The starting design is a 79-residue helical minibinder that rests its first helix, the following loop and the beginning of its second helix against a mostly helical surface. That surface belongs to a NusB/RsmB/TIM44 domain-containing protein from Gammaproteobacteria.

Target sequence: MKNLSKFKDKVNARNLLVQAMYEFSFGHNSAQEIEKSFIKNFTKTKVDYIFFKNIFRYLTKSYAQLKENIYESAEFELFGIKTIEIMEENIMLIALAESKFEETPKTIIIDESVRLAKKFGGDNSYKFVNASLEKILESYK

Starting binder: MSREERKQIVQDFKYYYGIVKFAGQGDMLTDNQKKQLKEFKEFLKEFMKKVKKDPELLKKLGLTEEEVKEIKKNVEKAL

Here is the predicted structure of the unmutated complex.
Amino acid sequence: MKNLSKFKDKVNARNLLVQAMYEFSFGHNSAQEIEKSFIKNFTKTKVDYIFFKNIFRYLTKSYAQLKENIYESAEFELFGIKTIEIMEENIMLIALAESKFEETPKTIIIDESVRLAKKFGGDNSYKFVNASLEKILESYK
Amino acid sequence: MSREERKQIVQDFKYYYGIVKFAGQGDMLTDNQKKQLKEFKEFLKEFMKKVKKDPELLKKLGLTEEEVKEIKKNVEKAL
């Protein structure tokens, strides 16, 4: 059975994860302050907060290592890619974390990541995110 | 102005460009983000005074006058 309200709650959570990870990546506030602020400010929005908290905590606990993992899995060095946009990087990190802790099918994870890249990234970010995640998620079955 | 100060200014402009983009997408800002934007707004006032005194400052930072005016406007709109 399909539950559209639960699907939308995770769509909303992924949007918030992009914003929260962006704030974390720049180092302006601690992970704990960011999480508290987002939970407080978005109580009226239908958001899967357990999904949000689990992914955010996982990513911020091991941020440097997980970034290294996606660079290796996507073979960015092999293709001469030295840096990627913070938005793109964080979208891929969120996708990797979801693939690890949730039962979300890989195809939905990629489709949602493409949506996030279109919403928050540059004009061609979605193509880069799509191609990179095909490689990354294949490595983490 | 030191190299470290220039790096921090460029980093701040990148950060707040993203924050105002979130607001422009119809997403709400957190209280922390609003506080940060208010502080950045005050920074921009002092920054523009420095730009008037040093015509080469924007060029050294890789910024144009139009970019600074745009972010200033978007910060006001987001608050």

Every structure and binding outcome here comes from computation, with no experimental measurement behind it.

On the binder's first helix, Tyr15 lies against target Tyr22, Glu23, Phe26 and His28, while binder Phe22 sits among target Gln19, Tyr22, Met87 and Phe120. The loop reaches toward target Phe38, Asn41 and Phe42, and binder Gln33 hydrogen-bonds to target Glu23. Each step mutates the reference, meaning the best design so far, and is compared with it.

## Step 1: Y15I/D31L

Binder Tyr15, which contacts target Tyr22, Glu23, Phe26 and His28, becomes isoleucine. Binder Asp31, whose backbone hydrogen-bonds to target Asn41 from the start of helix 2, becomes leucine.

The pair is predicted to weaken binding greatly and is dropped. No reliable bound arrangement emerges. A short, branched side chain probably cannot cover the ring's footprint, though either mutation could be responsible.

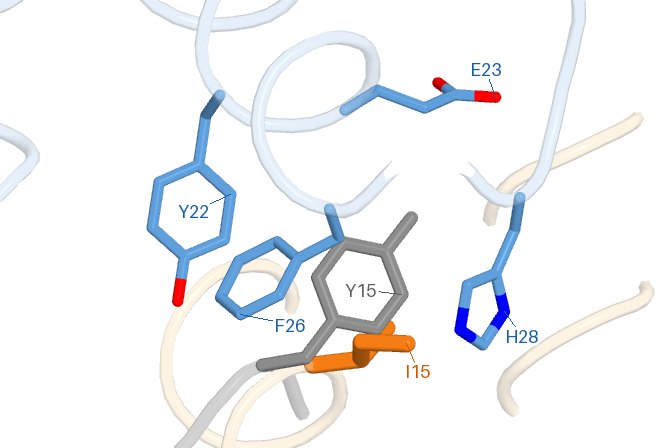
Y15I beside target Tyr22, Glu23, Phe26 and His28, with the old side chain in gray, the new one in orange and target residues in blue. In every panel, a dashed line is a polar contact in that particular model; the text goes by what most predictions agree on, which may be fewer bonds.

## Step 2: G18N/Q33V

In helix 1, binder Gly18 only grazes target Tyr22; in helix 2, binder Gln33 hydrogen-bonds to target Glu23. They become asparagine and valine.

The result is a large predicted loss, and the binder's placement becomes uncertain. Valine cannot supply that hydrogen bond, and asparagine may crowd the target ring, but the two effects cannot be separated.

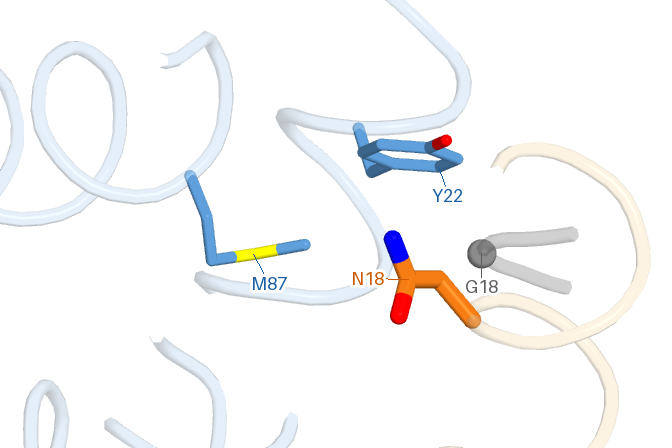
G18N with target Tyr22 and Met87.

## Step 3: Y15N/Q36N

Asparagine replaces both binder Tyr15, on the patch around target Phe26, and binder Gln36, a helix 2 residue that brushes target Glu23, His28 and Asn29.

This variant comes out far behind in the prediction, with no dependable model of the complex. Trading a broad aromatic surface for a small amide is a plausible cause, although the second mutation may contribute.

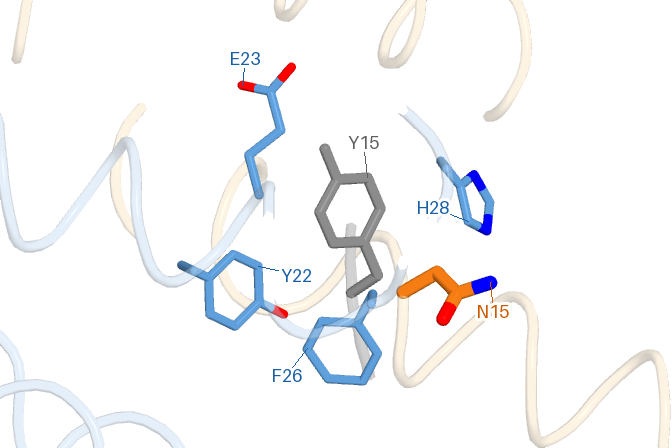
Y15N with target Tyr22, Glu23, Phe26 and His28.

## Step 4: D31A/K52L

Binder Asp31, with its main-chain bond to target Asn41, becomes alanine. Binder Lys52, farther along helix 2 and without a lasting target contact, becomes leucine.

Together they are expected to hurt badly, and the docking is unresolved. The contacts do not explain this, since alanine retains the backbone groups. Aspartate often stabilizes the beginning of a helix, so the binder's own structure may suffer.

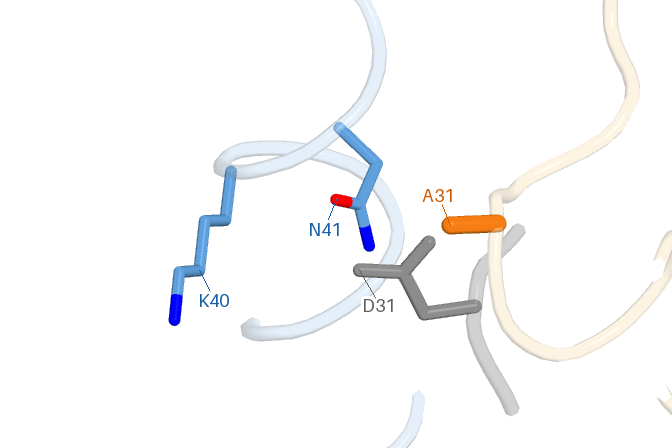
D31A near target Lys40 and Asn41.

## Step 5: Q11R/G24K

Both mutations fall in binder helix 1. Gln11, which leans on target Phe26, becomes arginine, and Gly24, which has no consistent target partner, becomes lysine.

The pair is predicted to strengthen binding and becomes the reference. Binder Arg11 still rests on target Phe26, and binder Lys24 finds no steady partner, but its neighbor Gln25 gains a hydrogen bond to the backbone of target Lys119. Arginine may suit the aromatic face, and replacing glycine may steady the helix; neither can be credited alone.

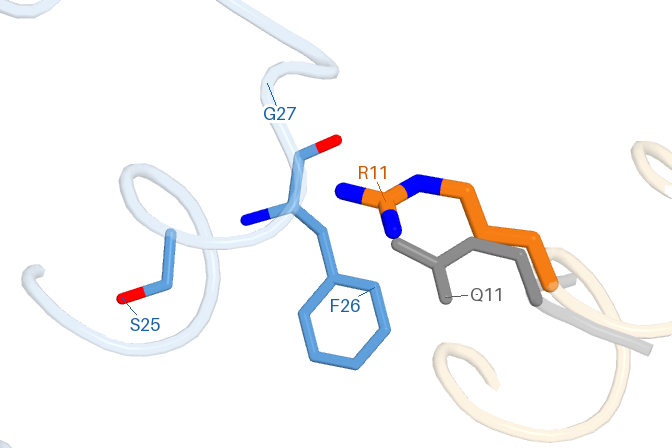
Q11R with target Ser25, Phe26 and Gly27.

## Step 6: F13H/M28K

Binder Phe13, in helix 1 and off the interface, becomes histidine. Loop residue Met28, which lies against target Asn41 and Phe42, becomes lysine.

This is a predicted loss, so the reference stands. Binder Lys28 keeps neither contact. A charged tip probably prefers solvent to the surface methionine covered, and the histidine could also disturb the binder's internal packing.

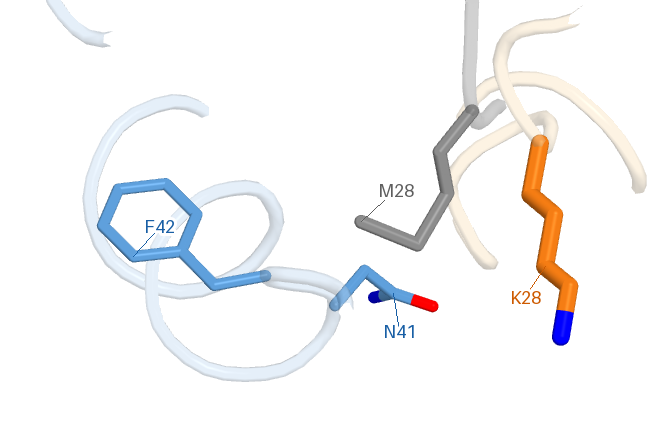
M28K with target Asn41 and Phe42.

## Step 7: F22I/D27Y

Isoleucine replaces binder Phe22 amid target Gln19, Tyr22, Met87 and Phe120. Tyrosine replaces binder Asp27, a loop residue touching target Gln19.

The variant comes out behind in the prediction, and its contacts are too uncertain to read. Hydrophobicity alone may not substitute for the shape of the phenyl ring, or the tyrosine may fit poorly.

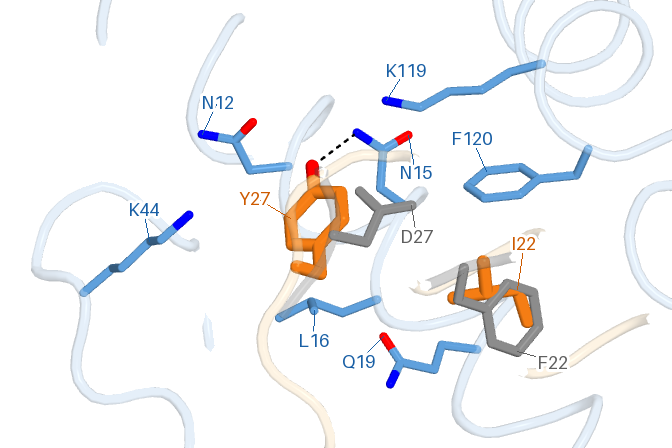
F22I/D27Y with nearby target residues, including Asn15, Gln19, Lys119 and Phe120.

## Step 8: K21F/F22D

Binder Lys21, which lies along target Phe120 and hydrogen-bonds to the backbone of that residue and Gly121, becomes phenylalanine. Binder Phe22, in the pocket beside target Met87, becomes aspartate.

A large predicted loss follows, without a trustworthy binding mode. The likely costs are a charge in a largely nonpolar pocket and the removal of lysine's hydrogen-bond donor. A ring one position earlier does not appear to compensate.

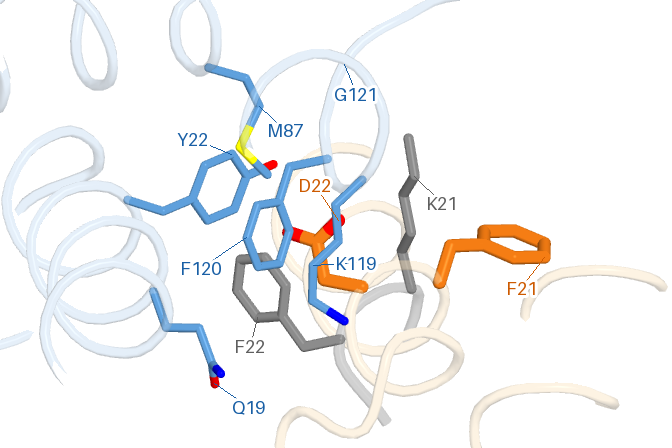
K21F/F22D laid onto the reference's pose, with target Gln19, Tyr22, Met87, Lys119, Phe120 and Gly121.

## Step 9: G18S/Q36N

Binder Gly18, just within reach of target Tyr22, becomes serine. Binder Gln36, lightly touching target Glu23, His28 and Asn29, shortens to asparagine.

The combination is expected to hurt and is not kept. Binder Ser18 contacts and hydrogen-bonds to target Tyr22, while target Asn29 gains a bond from binder Asn36 and contact with binder Asn32. However, binder Lys14 loses its backbone bond to target Tyr22, and binder Lys21 loses both its packing and its bond with target Phe120. The new interactions may come at the price of shifting helix 1.

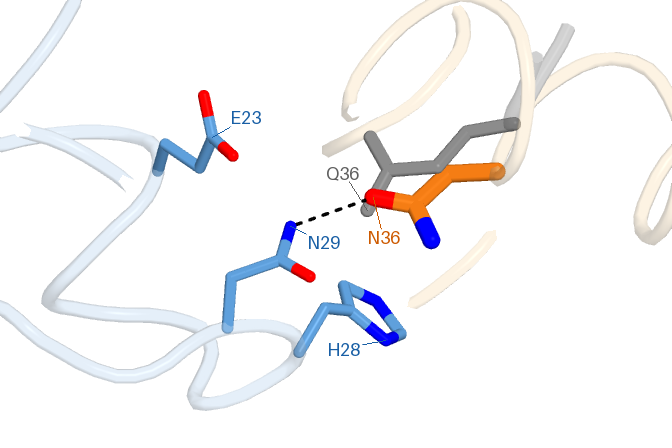
Q36N with target Glu23, His28 and Asn29.

## Step 10: Q33E/F47Y

In binder helix 2, Gln33, the hydrogen-bond partner of target Glu23, becomes glutamate. Binder Phe47, which makes no persistent target contact, becomes tyrosine.

These mutations are predicted to weaken binding sharply, leaving the complex ill-defined. Repulsion between two neighboring carboxylates is a reasonable explanation, though the added hydroxyl could also affect the binder's fold.

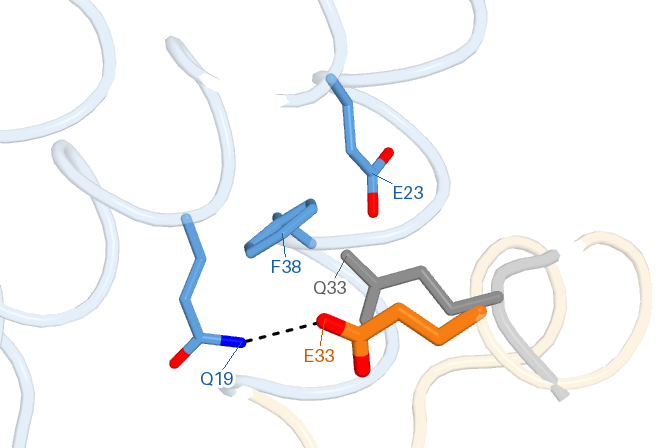
Q33E with target Gln19, Glu23 and Phe38.

## Step 11: K21Q/F22A

Glutamine replaces binder Lys21 at target Phe120 and Gly121. Alanine replaces binder Phe22 against target Gln19, Tyr22, Met87 and Phe120.

The design falls far behind in the prediction and cannot be placed with confidence. A methyl group would leave most of the pocket empty, and neutral glutamine may hold the target backbone less well than lysine.

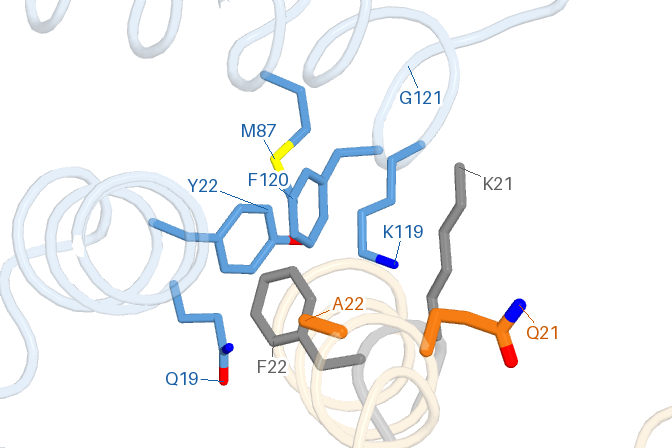
K21Q/F22A with target Gln19, Tyr22, Met87, Lys119, Phe120 and Gly121.

## Step 12: F22R/T30S

Binder Phe22, next to target Met87 and Phe120, becomes arginine. Binder Thr30 becomes serine; in the reference this loop residue hydrogen-bonds to target Ser37 and touches it along with Phe38 and Asn41.

The predicted loss is large, and no clear geometry results. Arginine has bulk, but burying its charge is probably costly. Serine keeps the hydroxyl while giving up a methyl group that may help the loop pack.

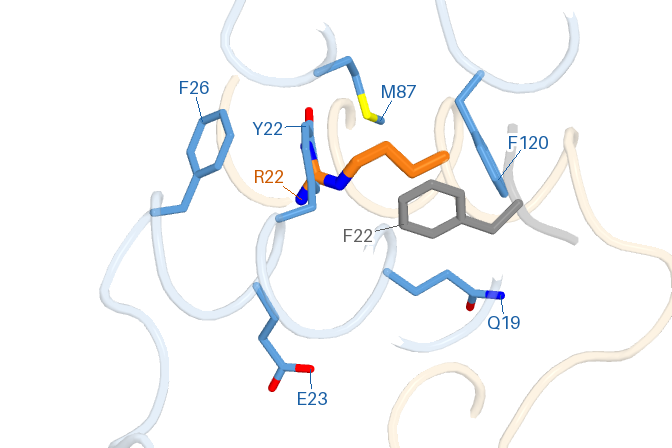
F22R laid onto the reference's pose, with target Gln19, Tyr22, Glu23, Phe26, Met87 and Phe120.

## Step 13: Y15M/M28S

Binder Tyr15, spanning target Tyr22, Glu23, Phe26 and His28, becomes methionine. Binder Met28, against target Asn41 and Phe42, becomes serine.

This pair is expected to hurt severely, and the model offers no secure contacts. Two packing patches probably thin at once, since methionine lacks a flat ring and serine has little reach. The step 5 design remains the reference.

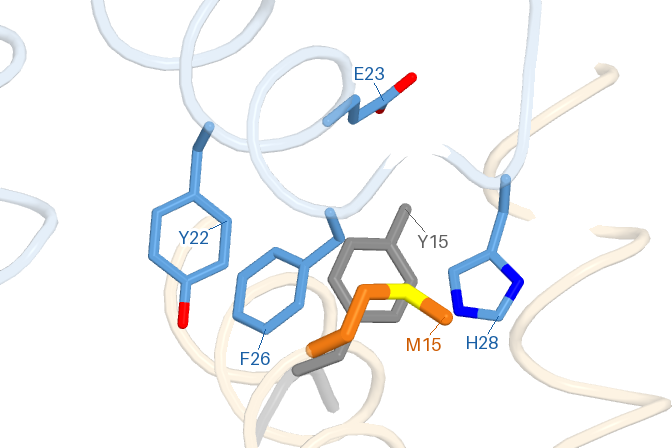
Y15M with target Tyr22, Glu23, Phe26 and His28.

## Step 14: D27L/I71L

Binder Asp27 touches target Gln19, and its starting salt bridge to target Lys119 is already absent from the reference. It becomes leucine, as does binder Ile71, in helix 4 and off the interface.

The outcome is a large predicted gain, and both mutations enter the reference. Binder Leu27 nestles against target Asn15, Gln19 and Phe120. Binder Phe22 now also reaches target Val18, and the backbone of binder Met28 bonds to target Gln19. Binder Gln25 exchanges its bond to the backbone of target Lys119 for one from its own backbone to that residue.

Leucine probably extends the nonpolar cluster and seats the loop more closely. The contacts point toward D27L, but no variant separates it from I71L.

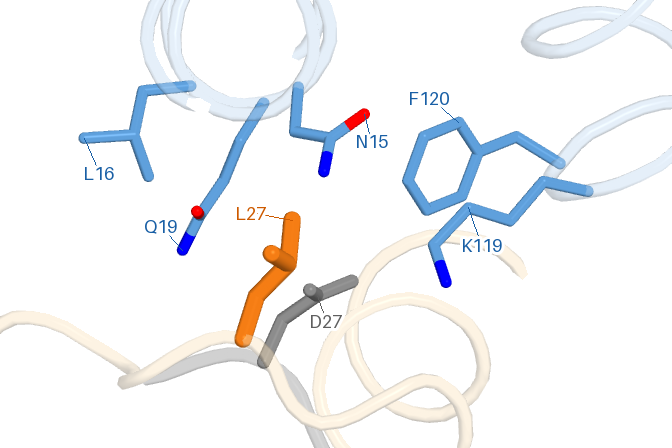
D27L with target Asn15, Leu16, Gln19, Lys119 and Phe120.

## Step 15: F22V/N32K

Binder Phe22, now surrounded by target Val18, Gln19, Tyr22, Met87 and Phe120, becomes valine. Binder Asn32, which hydrogen-bonds to target Glu23 from helix 2, becomes lysine.

In the prediction this comes out far behind, with no settled orientation. Valine is probably too short for the pocket, and any attraction between lysine and the glutamate fails to rescue the pair.

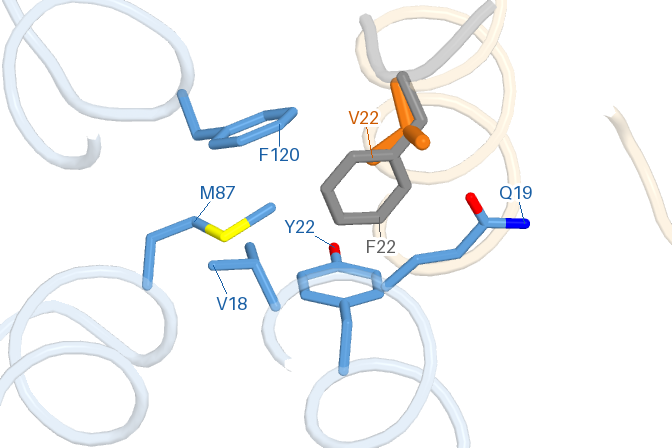
F22V with target Val18, Gln19, Tyr22, Met87 and Phe120.

## Step 16: Q25Y/T30F

Binder Gln25, at the end of helix 1 against target Lys119 and Phe120, becomes tyrosine. Binder Thr30, on target Phe38 and Asn41, becomes phenylalanine.

The mutations are predicted to weaken binding greatly and are discarded. Binder Tyr25 keeps the packing but lacks the backbone bond to target Lys119, and binder Phe30 touches only target Ser37. Binder Leu27 trades target Asn15 for Phe42. Hydrogen bonds from binder Arg11 to target Ser25 and from binder Met28 to target Gln19 disappear, although binder Tyr15 gains one to target Glu23. The added bulk seems to displace the loop.

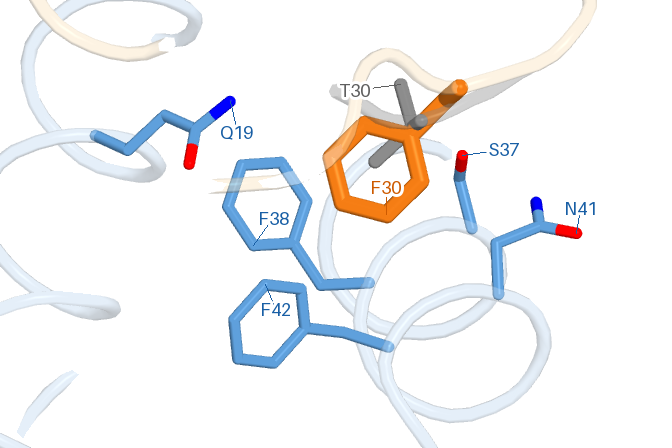
T30F with target Gln19, Ser37, Phe38, Asn41 and Phe42.

## The resulting design

The best design is that of step 14, carrying Q11R/G24K/D27L/I71L. It comes out far ahead of the start in the prediction, with a confidently modelled interface.

Final binder: MSREERKQIVRDFKYYYGIVKFAKQGLMLTDNQKKQLKEFKEFLKEFMKKVKKDPELLKKLGLTEEEVKELKKNVEKAL

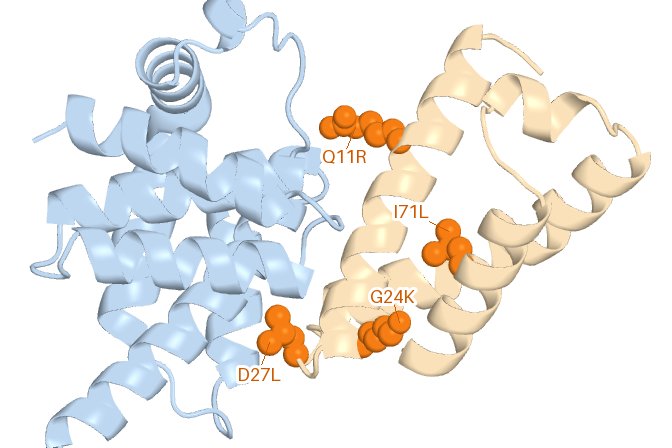
The whole final complex, with the target in pale blue, the binder in pale orange and side chains that differ from the start as orange spheres.

## What the target asks of a binder

The predictions favor two aromatic anchors on one binder helix: Tyr15 against target Tyr22, Glu23, Phe26 and His28, and Phe22 in the pocket of target Val18, Gln19, Tyr22, Met87 and Phe120. Every variant replacing either falls behind, although each also carries a second mutation. In the binder loop, they favor a nonpolar leucine at 27, methionine at 28 and a compact threonine at 30.

Around this core, the preferred binder has long polar side chains that both pack and hydrogen-bond: Arg11 at target Ser25 and Phe26, and Lys21 at target Phe120 and Gly121. Binder Lys14 and Gln25 add packing and main-chain bonds, while the neutral amides of binder Asn32 and Gln33 meet target Glu23.

The predictions argue against shrinking the anchors, putting a charge in the pocket, facing target Glu23 with an acid, or placing rings at binder positions 25 and 30 together. More tentatively, they favor leaving binder Gly18 and Asp31 alone, and weighing any new contact against those it displaces.